The binder, a 65-residue minibinder, covers a patch of strands and loops on the target, with the tip of a helix at its edge. The patch is largely apolar and aromatic, and some backbone groups are open to hydrogen bonding. The target is the phage gp6-like head-tail connector protein from Caldilineaceae bacterium; connectors of this family help join the head of a tailed phage to its tail. Neither the structures nor the binding effects described here were measured: all of them were computed.

Target sequence: MILTTITAPAELAVSVAEAKAHSYISTDDEDALITSKLKTAISDVETLVGVALVTQTLEARWEEWPEQGYLLLPRYPLVSVSSVKYTDSAGTEQTWSSDNYAGDVYSEPGRIWLNFGCSWPTARLRPGPSIAVRYVAGFGDAEDVPDALKSAVLLFFGDLYEHREQTVLQPGVTKATEDAAKRLIHNWRRW
Starting binder: SKEELEKVKKEVIEKVKEVVEKADPRYKELLEKFFENFKKQVEKAKDPEKLSKDFEEYLKNIMGR

A model of the two together, with the target as the first chain:
């Protein structure tokens, strides 16, 4: 399964101003660096938790249809399914009618499932990741992002900012920072 | 008989409607979509009782637990 961003979120889940306030940064001279580290922190939290923070359009690709009647769509929460397409063995891209499936926006992760009485397409697929699902995921605007997730972003940002001048033997945030973020998320997570 | 089949179709639709109404309210809009599609299938069904049983199992597998 390959996941790509089709339409990036319109804004950062946590603003540069919020990041500066969190880390006691008073200068405007580092805004490009801060933005870079903040984008990394946001991406790391999205990957760690399996969420899309600010609403964005994603595309997931597979090489074959599942045996079960559903496909999991990474990045909670699913907002809507935009399209399901596949490329047949003749190289023709087919749009699979939305009458065949429904989006489950309630589960974590969200999913597409077959409507009652429907089956996956039987056409022979072109080799490679020929199945493409395009969908919208996210909590909304930055103000709609749960505070626990924003706090996790700020923890990751603080770690990345503090280590900006050091030689790093391991990429990303420290284990201690990751564990602290997981504790914040534990109380937020819907079970 | 055609009349017996139409009576069974109506009875099946009413019974399944109650199942849908008792299901998890979080899925209300999705369940209404599934029920409308189910009613269209019952209208053309040769064995509405089997279709109804299959639909109830489908709902249990995706919503139920």
């Amino acid at each position: 399964m390959i996941l790509t961003t089709i339409t990036a979120p319109a804004e950062l889940a946590v603003s540069v101003a919020e990041a500066k306030a969190h880390s006691y940064i008073s200068t405007d001279d580092e805004d490009a660096l801060i933005t870079s580290k903040l984008k990394t922190a946001i991406s790391d939290v999205e990957t760690l938790v399996g969420v899309a923070l600010v609403t964005q359009t994603l595309e997931a690709r597979w090489e074959e249809w599942p045996e079960q009647g559903y496909l999991l769509l990474p990045r909670y929460p699913l907002v809507s399914v935009s399209s399901v397409k596949y490329t047949d063995s003749a190289g023709t891209e087919q749009t699979w009618s939305s009458d065949n499936y429904a989006g489950d926006v309630y589960s974590e992760p969200g999913r597409i499932w077959l409507n009652f009485g429907c089956s996956w397409p039987t056409a022979r697929l072109r080799p490679g990741p020929s199945i493409a699902v395009r969908y919208v995921a996210g909590f909304g605007d930055a103000e709609d992002v749960p505070d626990a997730l924003k706090s996790a972003v700020l923890l990751f940002f603080g770690d990345l900012y503090e280590h900006r001048e050091q030689t790093v033997l391991q990429p990303g945030v420290t284990k201690a920072t990751e564990d602290a973020a997981k504790r914040l998320i534990h109380n937020w997570r819907r079970w | 008989s055609k009349e017996e089949l139409e009576k069974v179709k109506k009875e099946v639709i009413e019974k399944v409607k109650e199942v849908v109404e008792k299901a998890d309210p979080r899925y209300k809009e999705l369940l209404e979509k599934f029920f409308e599609n189910f009613k269209k299938q019952v209208e053309k069904a040769k064995d509405p009782e089997k279709l109804s049983k299959d639909f109830e199992e489908y709902l249990k597998n995706i919503m139920g637990r």

The binder is a bundle of three helices. In the starting model, helices 2 and 3 and the loop before helix 2 meet the target. In that loop, the binder's Arg26 makes a backbone hydrogen bond to the target's Tyr106, and Tyr27 packs against the same tyrosine. On helix 2, Leu30 and Phe34 sit against the target's Trp113, with Phe34 also reaching Ala102 and Asn115. Further along, Gln41 packs on Phe116 and hydrogen-bonds to its backbone through its side chain. Helix 3 brings Leu51, Asp54, Phe55 and Tyr58 to Phe116, and Ile62 and Met63 to Trp113.

## Step 1: Val16Gln

Val16Gln is predicted to destabilize the complex with the target, by a plain margin, so the starting design remains the current lead. Val16 lies on helix 1 and has no steady contact with the target, so no lost contact explains the result. The model also gives no reliable placement for Gln16. One inference is that a polar side chain suits the binder's own packing less well than valine does here.

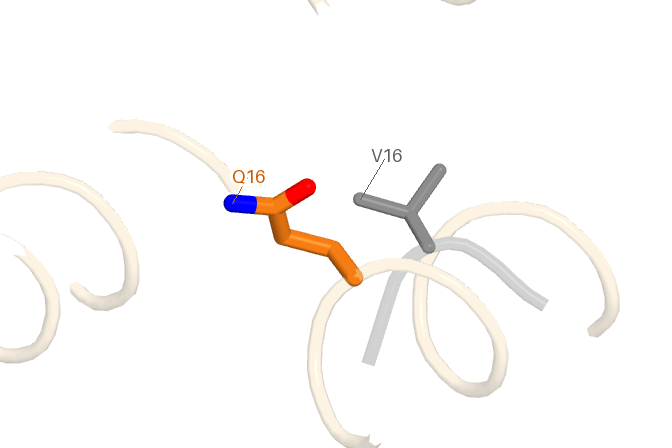
Close-up of Val16Gln laid onto the earlier design's pose, old side chain in gray and new one in orange; no target residue (these are drawn in blue) is close enough to appear. The close-ups each come from a single predicted structure, whose polar contacts are dashed; some don't hold up in repeat predictions, and the text doesn't count them.

## Step 2: Ile62Met

From what the model says, Ile62Met likely enhances binding, and it becomes the current lead. Position 62 is on helix 3. Ile62 packs on the target's Trp113 and makes a backbone hydrogen bond to Arg111. Met62 keeps the packing but loses that hydrogen bond, while the binder's Lys33 gains a contact with the target's Ala102. The substitution keeps an apolar side chain against the tryptophan, and the new Lys33 contact may account for some of the gain.

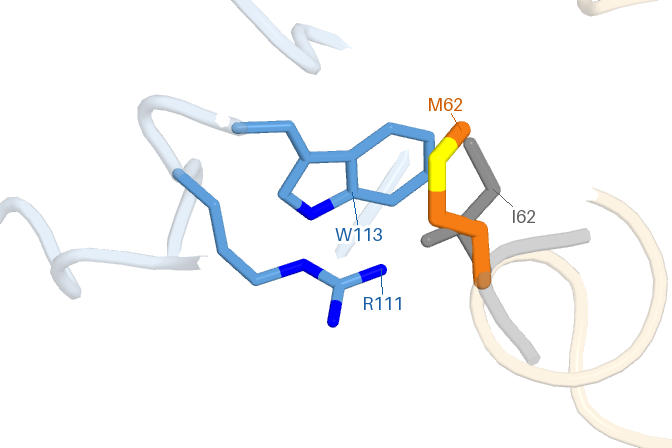
Close-up of Ile62Met with the target's Arg111 and Trp113.

## Step 3: Tyr58Gln + Asn61Met

Two changes are made to the binder together: Tyr58Gln and Asn61Met. The expected outcome for binding is an improvement, and the pair is carried forward. Both residues are on helix 3. Tyr58 packs on the target's Asn115 and Phe116, and its side chain hydrogen-bonds to the backbone of Leu114; Gln58 keeps only marginal contact with this area. Asn61 has no steady contact, whereas Met61 packs on Trp113. Nearby, Phe34 gains Phe116 and Asn37 gains Asn115, while Gln41 loses its hydrogen bond to the backbone of Phe116. An apolar methionine against an aromatic ring is a likely contributor, but the two substitutions are not separated.

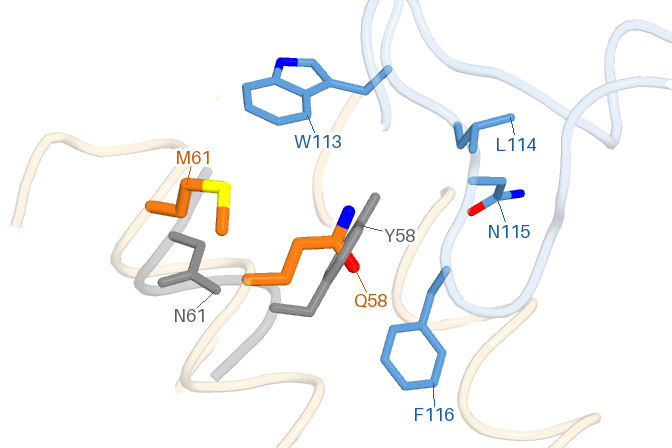
Close-up of Tyr58Gln and Asn61Met with the target's Trp113, Leu114, Asn115 and Phe116.

## Step 4: Arg26Lys + Glu29Pro

Arg26Lys + Glu29Pro binding outlook: likely negative, and by a large margin. The current lead stays as it was. Arg26, in the loop before helix 2, packs on the target's Tyr106 and hydrogen-bonds to it through its backbone. Glu29, on helix 2, has no steady contact. With both replaced, the model cannot place either new residue with confidence. Lysine keeps the positive charge, so proline within a helix looks the more disruptive change, though this pair alone cannot show it.

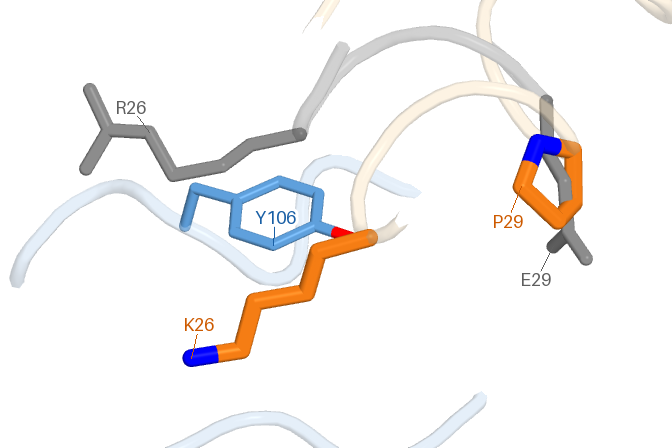
Close-up of Arg26Lys and Glu29Pro laid onto the earlier design's pose, with the target's Tyr106.

## Step 5: Glu29Pro

Glu29Pro alone is predicted to destabilize the complex with the target, again by a large margin, and it is not kept. Glu29 touches nothing steadily on the target, so the damage is probably indirect. Proline lacks the backbone hydrogen that helices use in their internal bonding, and a disturbed helix 2 would misplace the residues that do make contact. This substitution is enough to account for the previous failure, which leaves Arg26Lys unjudged.

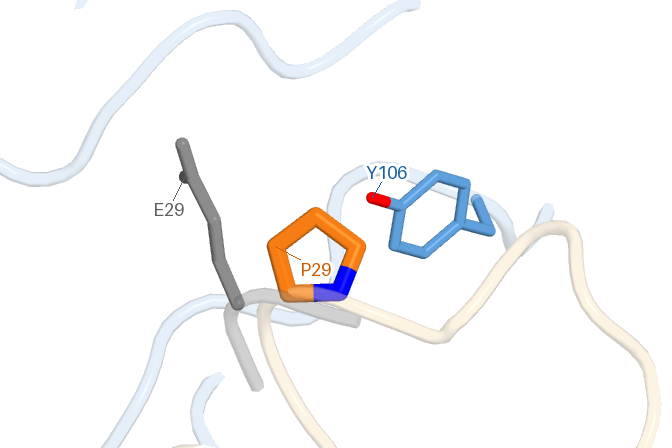
Close-up of Glu29Pro with the target's Tyr106.

## Step 6: Tyr27Phe

From what the model says, Tyr27Phe likely diminishes binding, and severely; the current lead is unchanged. Tyr27 is the loop residue that packs on the target's Tyr106. Phenylalanine keeps the aromatic ring and removes only the hydroxyl, yet the variant has no dependable pose. The hydroxyl therefore seems to matter, although the listed contacts show only packing and do not say how.

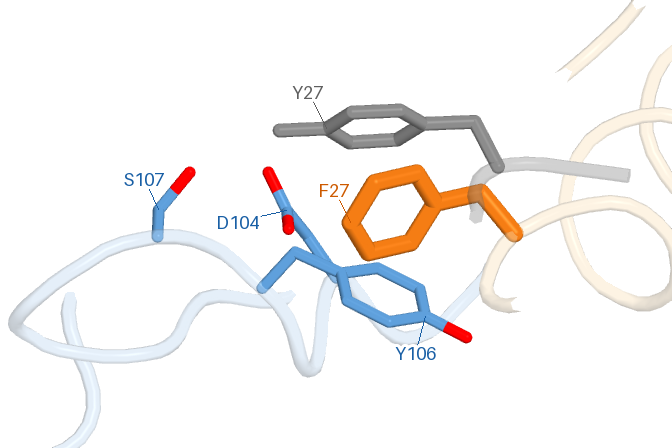
Close-up of Tyr27Phe laid onto the earlier design's pose, with the target's Asp104, Tyr106 and Ser107.

## Step 7: Arg26Lys + Gln41Phe

Another pair of changes is made to the binder: Arg26Lys and Gln41Phe. The predicted outcome for binding is a steep decline, and the pair is dropped. In the current lead, Arg26 holds its contacts with Tyr106, and Gln41, on helix 2, packs on the target's Phe116. Neither replacement is placed reliably. Phenylalanine is bulkier than glutamine and cannot hydrogen-bond through its side chain, which may count against it, but the pair does not show which substitution does the harm.

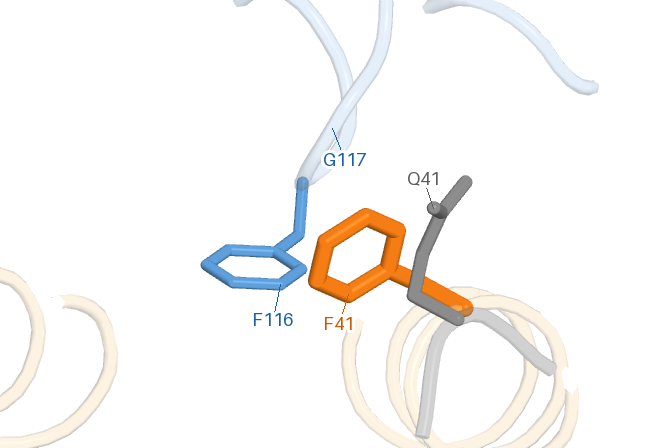
Close-up of Gln41Phe laid onto the earlier design's pose, with the target's Phe116 and Gly117.

## Step 8: Asp54Arg

Asp54Arg binding outlook: likely negative, with a large predicted loss. The lead is kept. Asp54 sits on helix 3 and packs on the target's Phe116. Arginine is much longer and reverses the charge, and the model finds no trustworthy position for it. The inference is that this spot beside Phe116 has little tolerance for so large a change in size and charge.

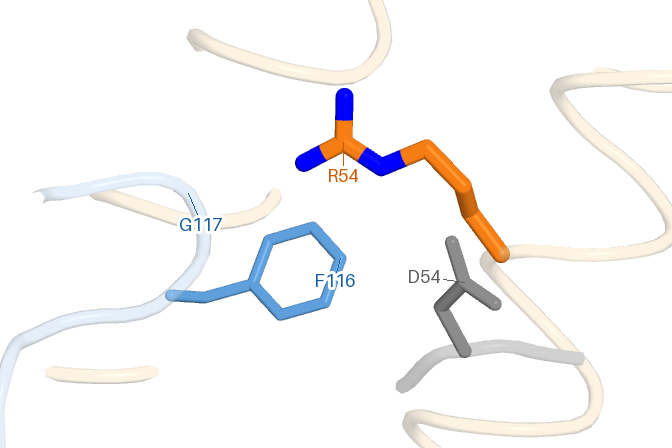
Close-up of Asp54Arg laid onto the earlier design's pose, with the target's Phe116 and Gly117.

## Step 9: Arg65Gln

Arg65Gln is predicted to leave the complex with the target about as stable as before, and it is not carried forward. Residue 65 is the binder's last, in a loop, and neither arginine nor glutamine makes steady contact there. The side chain of Gln41 regains a hydrogen bond to the backbone of Phe116 in this model, but with no overall benefit. Losing a charge away from the interface appears to matter little.

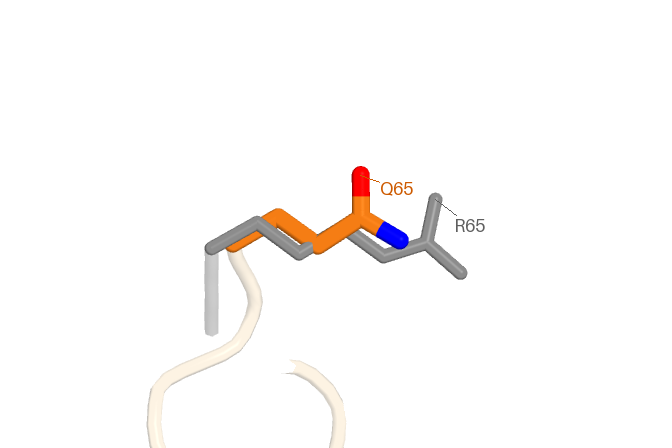
Close-up of Arg65Gln, with no target residue close enough to be drawn.

## Step 10: Tyr27Glu + Asn37Arg

From what the model says, Tyr27Glu + Asn37Arg likely diminishes binding by a wide margin, so the lead stands. Tyr27 packs on Tyr106. Asn37, on helix 2, packs on the target's Asn115, and its side chain hydrogen-bonds to the backbone of Phe116. Neither new residue has a believable placement. Glutamate gives up the aromatic ring and adds a charge, while arginine is far larger than asparagine; either could do harm, and the pair does not separate them.

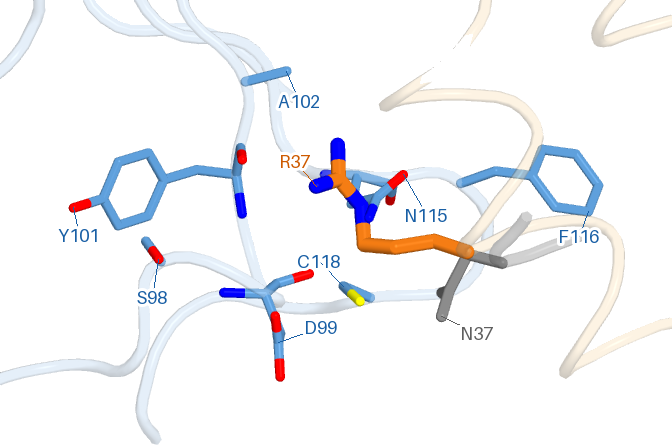
Close-up of Asn37Arg laid onto the earlier design's pose, with the target's Ser98, Asp99, Tyr101, Ala102, Asn115, Phe116 and Cys118.

## Step 11: Tyr27Arg + Met61Gln

The next changes made to the binder are Tyr27Arg and Met61Gln. The modelled outcome for binding is a sharp decline, and neither is kept. Tyr27 again loses its packing on Tyr106, and Met61 its packing on Trp113, with no reliable pose to replace them. Both substitutions put a polar or charged group where the lead has an aromatic or apolar one. That fits the loss but does not divide it between them.

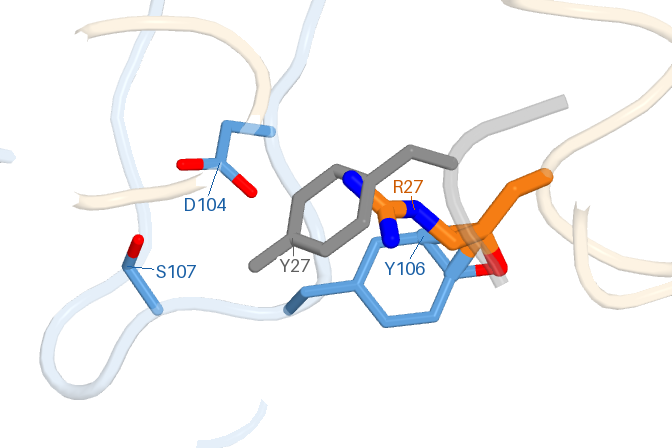
Close-up of Tyr27Arg with the target's Asp104, Tyr106 and Ser107.

## Step 12: Tyr27Phe + Gln41Asn

Tyr27Phe + Gln41Asn binding outlook: likely negative, with another large loss, and the lead does not change. Tyr27Phe alone is already predicted to be this damaging, so the pair says little about Gln41Asn. Asparagine keeps glutamine's amide but is shorter, and might reach Phe116 less well. The model does not place it well enough to tell.

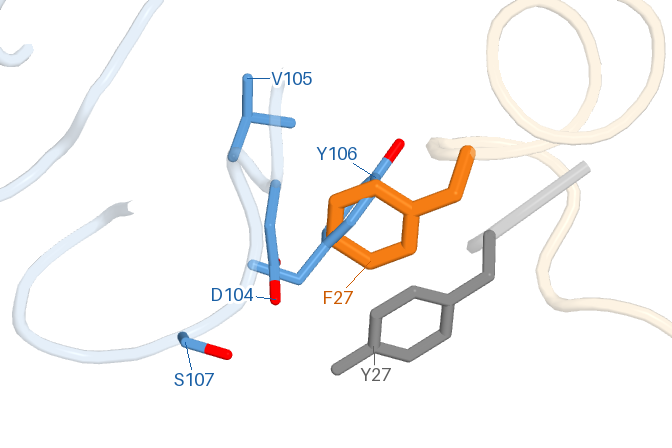
Close-up of Tyr27Phe laid onto the earlier design's pose, with the target's Asp104, Val105, Tyr106 and Ser107.

## Step 13: Phe34His

Phe34His is predicted to destabilize the complex with the target strongly, and it is rejected. Phe34, on helix 2, packs on the target's Ala102, Trp113, Asn115 and Phe116. His34 keeps only Asn115. Leu30 gains Trp113 and Lys33 gains Asn115, but these do not make up for the loss. Histidine is aromatic too, but smaller and more polar, so it probably suits this largely apolar surface less well.

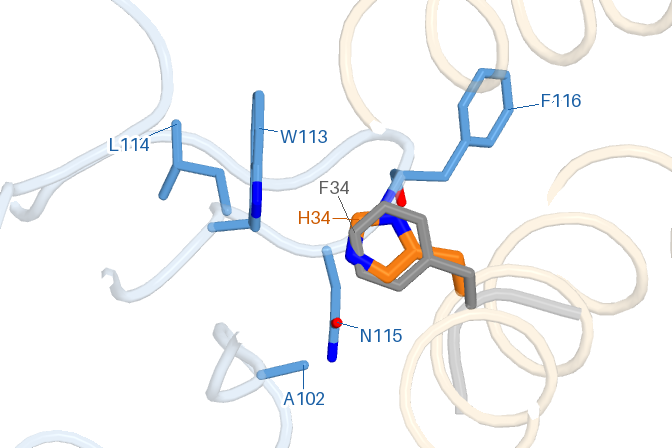
Close-up of Phe34His with the target's Ala102, Trp113, Leu114, Asn115 and Phe116.

## Step 14: Arg26Tyr

From what the model says, Arg26Tyr likely diminishes binding greatly, and the lead remains in place. Arg26 packs on Tyr106 and bonds to it through its backbone. Tyrosine has a backbone as well, so the side chain must matter in some way. It swaps a long, positively charged chain for a rigid ring, and the model cannot settle where that ring goes.

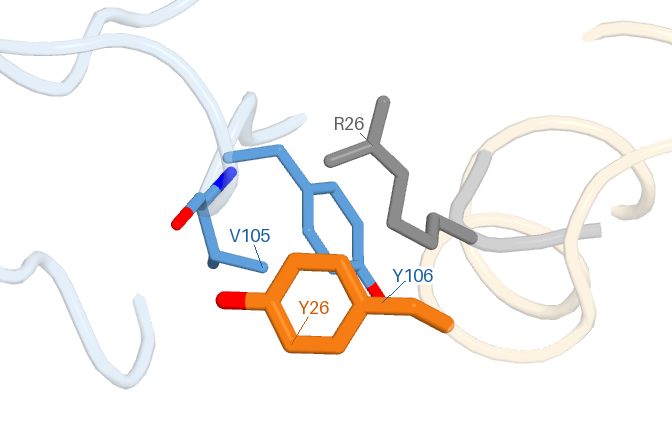
Close-up of Arg26Tyr laid onto the earlier design's pose, with the target's Val105 and Tyr106.

## Step 15: Asn37Tyr + Phe55Leu

Two more changes are made to the binder: Asn37Tyr and Phe55Leu. The expected outcome for binding is a large decline, and the lead is retained. Asn37 contacts Asn115 and the backbone of Phe116; Phe55, on helix 3, packs on Phe116. Tyrosine is much bulkier than asparagine, and leucine lacks the ring of phenylalanine. Either may contribute, but no confident placement exists for the pair, and their effects stay entangled.

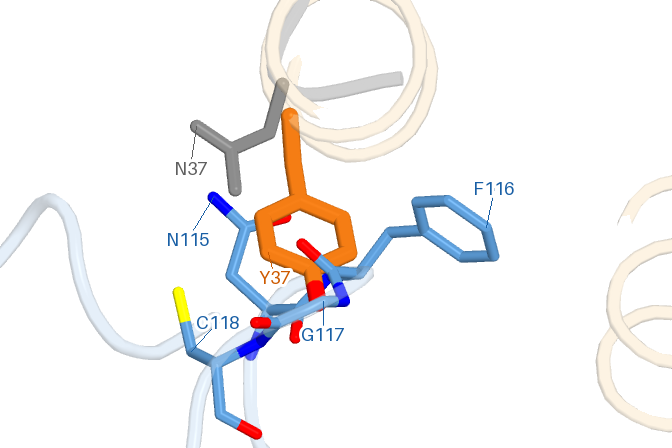
Close-up of Asn37Tyr laid onto the earlier design's pose, with the target's Asn115, Phe116, Gly117 and Cys118.

## Step 16: Tyr27Met

Tyr27Met binding outlook: likely negative, by a large margin, so the lead holds. Methionine is apolar and flexible, but it has neither the ring nor the hydroxyl of tyrosine. The contact with Tyr106 is not reliably rebuilt. Alongside Tyr27Phe, this suggests that apolar character alone does not meet the need at position 27.

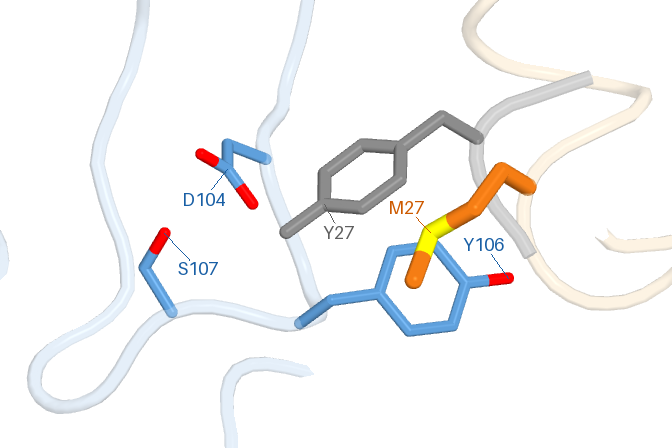
Close-up of Tyr27Met laid onto the earlier design's pose, with the target's Asp104, Tyr106 and Ser107.

## Step 17: Leu30Arg

Leu30Arg is predicted to destabilize the complex with the target markedly, and it is discarded. In the current lead, Leu30 packs on the target's Ala102 and Asp104 from helix 2. Arginine could in principle be drawn to the acidic Asp104, yet the model shows no dependable pose. Placing a long, charged chain where a compact apolar one fits is the probable cost.

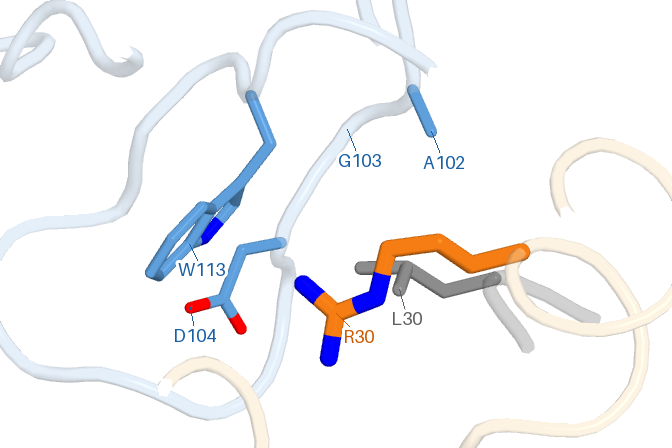
Close-up of Leu30Arg with the target's Ala102, Gly103, Asp104 and Trp113.

## Step 18: Met62Val

From what the model says, Met62Val likely enhances binding, and it becomes the new lead. Val62 still packs on Trp113, as Met62 does. The differences lie around it: Leu30 gains Trp113, Gln58 packs on Phe116, and the side chain of Gln41 again hydrogen-bonds to the backbone of Phe116. These additions may explain the gain. Why valine should allow them is unclear, since isoleucine, which has a similar shape, was improved on by methionine in the starting design.

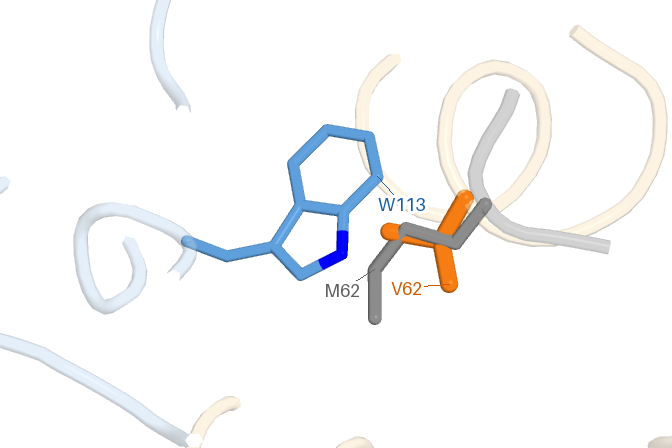
Close-up of Met62Val with the target's Trp113.

## The best design and what this target wants

The overall best is the design from this last step. It differs from the start by Tyr58Gln, Asn61Met and Ile62Val, and is predicted to bind far better.

Final binder: SKEELEKVKKEVIEKVKEVVEKADPRYKELLEKFFENFKKQVEKAKDPEKLSKDFEEQLKMVMGR

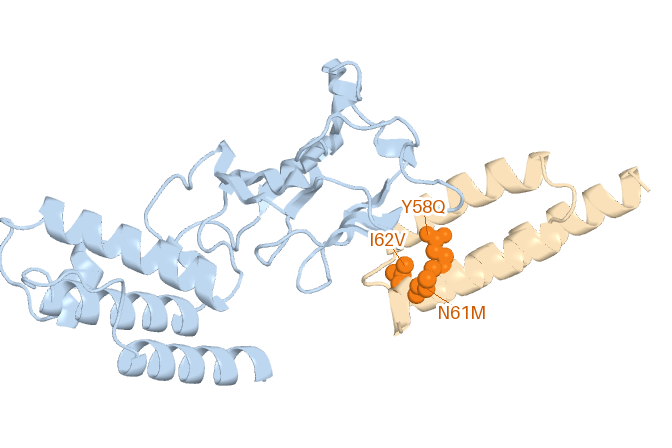
The whole final complex, with the target in pale blue, the binder in pale orange, and the side chains that differ from the start as orange spheres.

The predictions favor a binder that covers Trp113 and Phe116 with apolar side chains and anchors its loop on Tyr106. At position 27 they favor tyrosine itself: phenylalanine and methionine each fail alone, and glutamate and arginine fail in pairs. Position 26 favors arginine over tyrosine, while lysine remains unresolved.

On helix 2, position 30 favors a compact apolar residue over arginine, and position 34 favors phenylalanine over histidine. Asn37 and Gln41 offer side-chain hydrogen bonds to the backbone of Phe116 and are worth keeping, though their replacements were tried only in pairs. Proline at position 29 is best avoided, even though that residue does not touch the target.

On helix 3, Asp54 should not become arginine. Phe55 packs on Phe116, but its own importance is not isolated. An apolar residue suits position 62, with valine favored in the final setting. Methionine at 61 gives useful packing on Trp113, but its benefit cannot be separated from that of glutamine at 58. Away from the interface, position 65 tolerates glutamine, while position 16 favors valine over glutamine.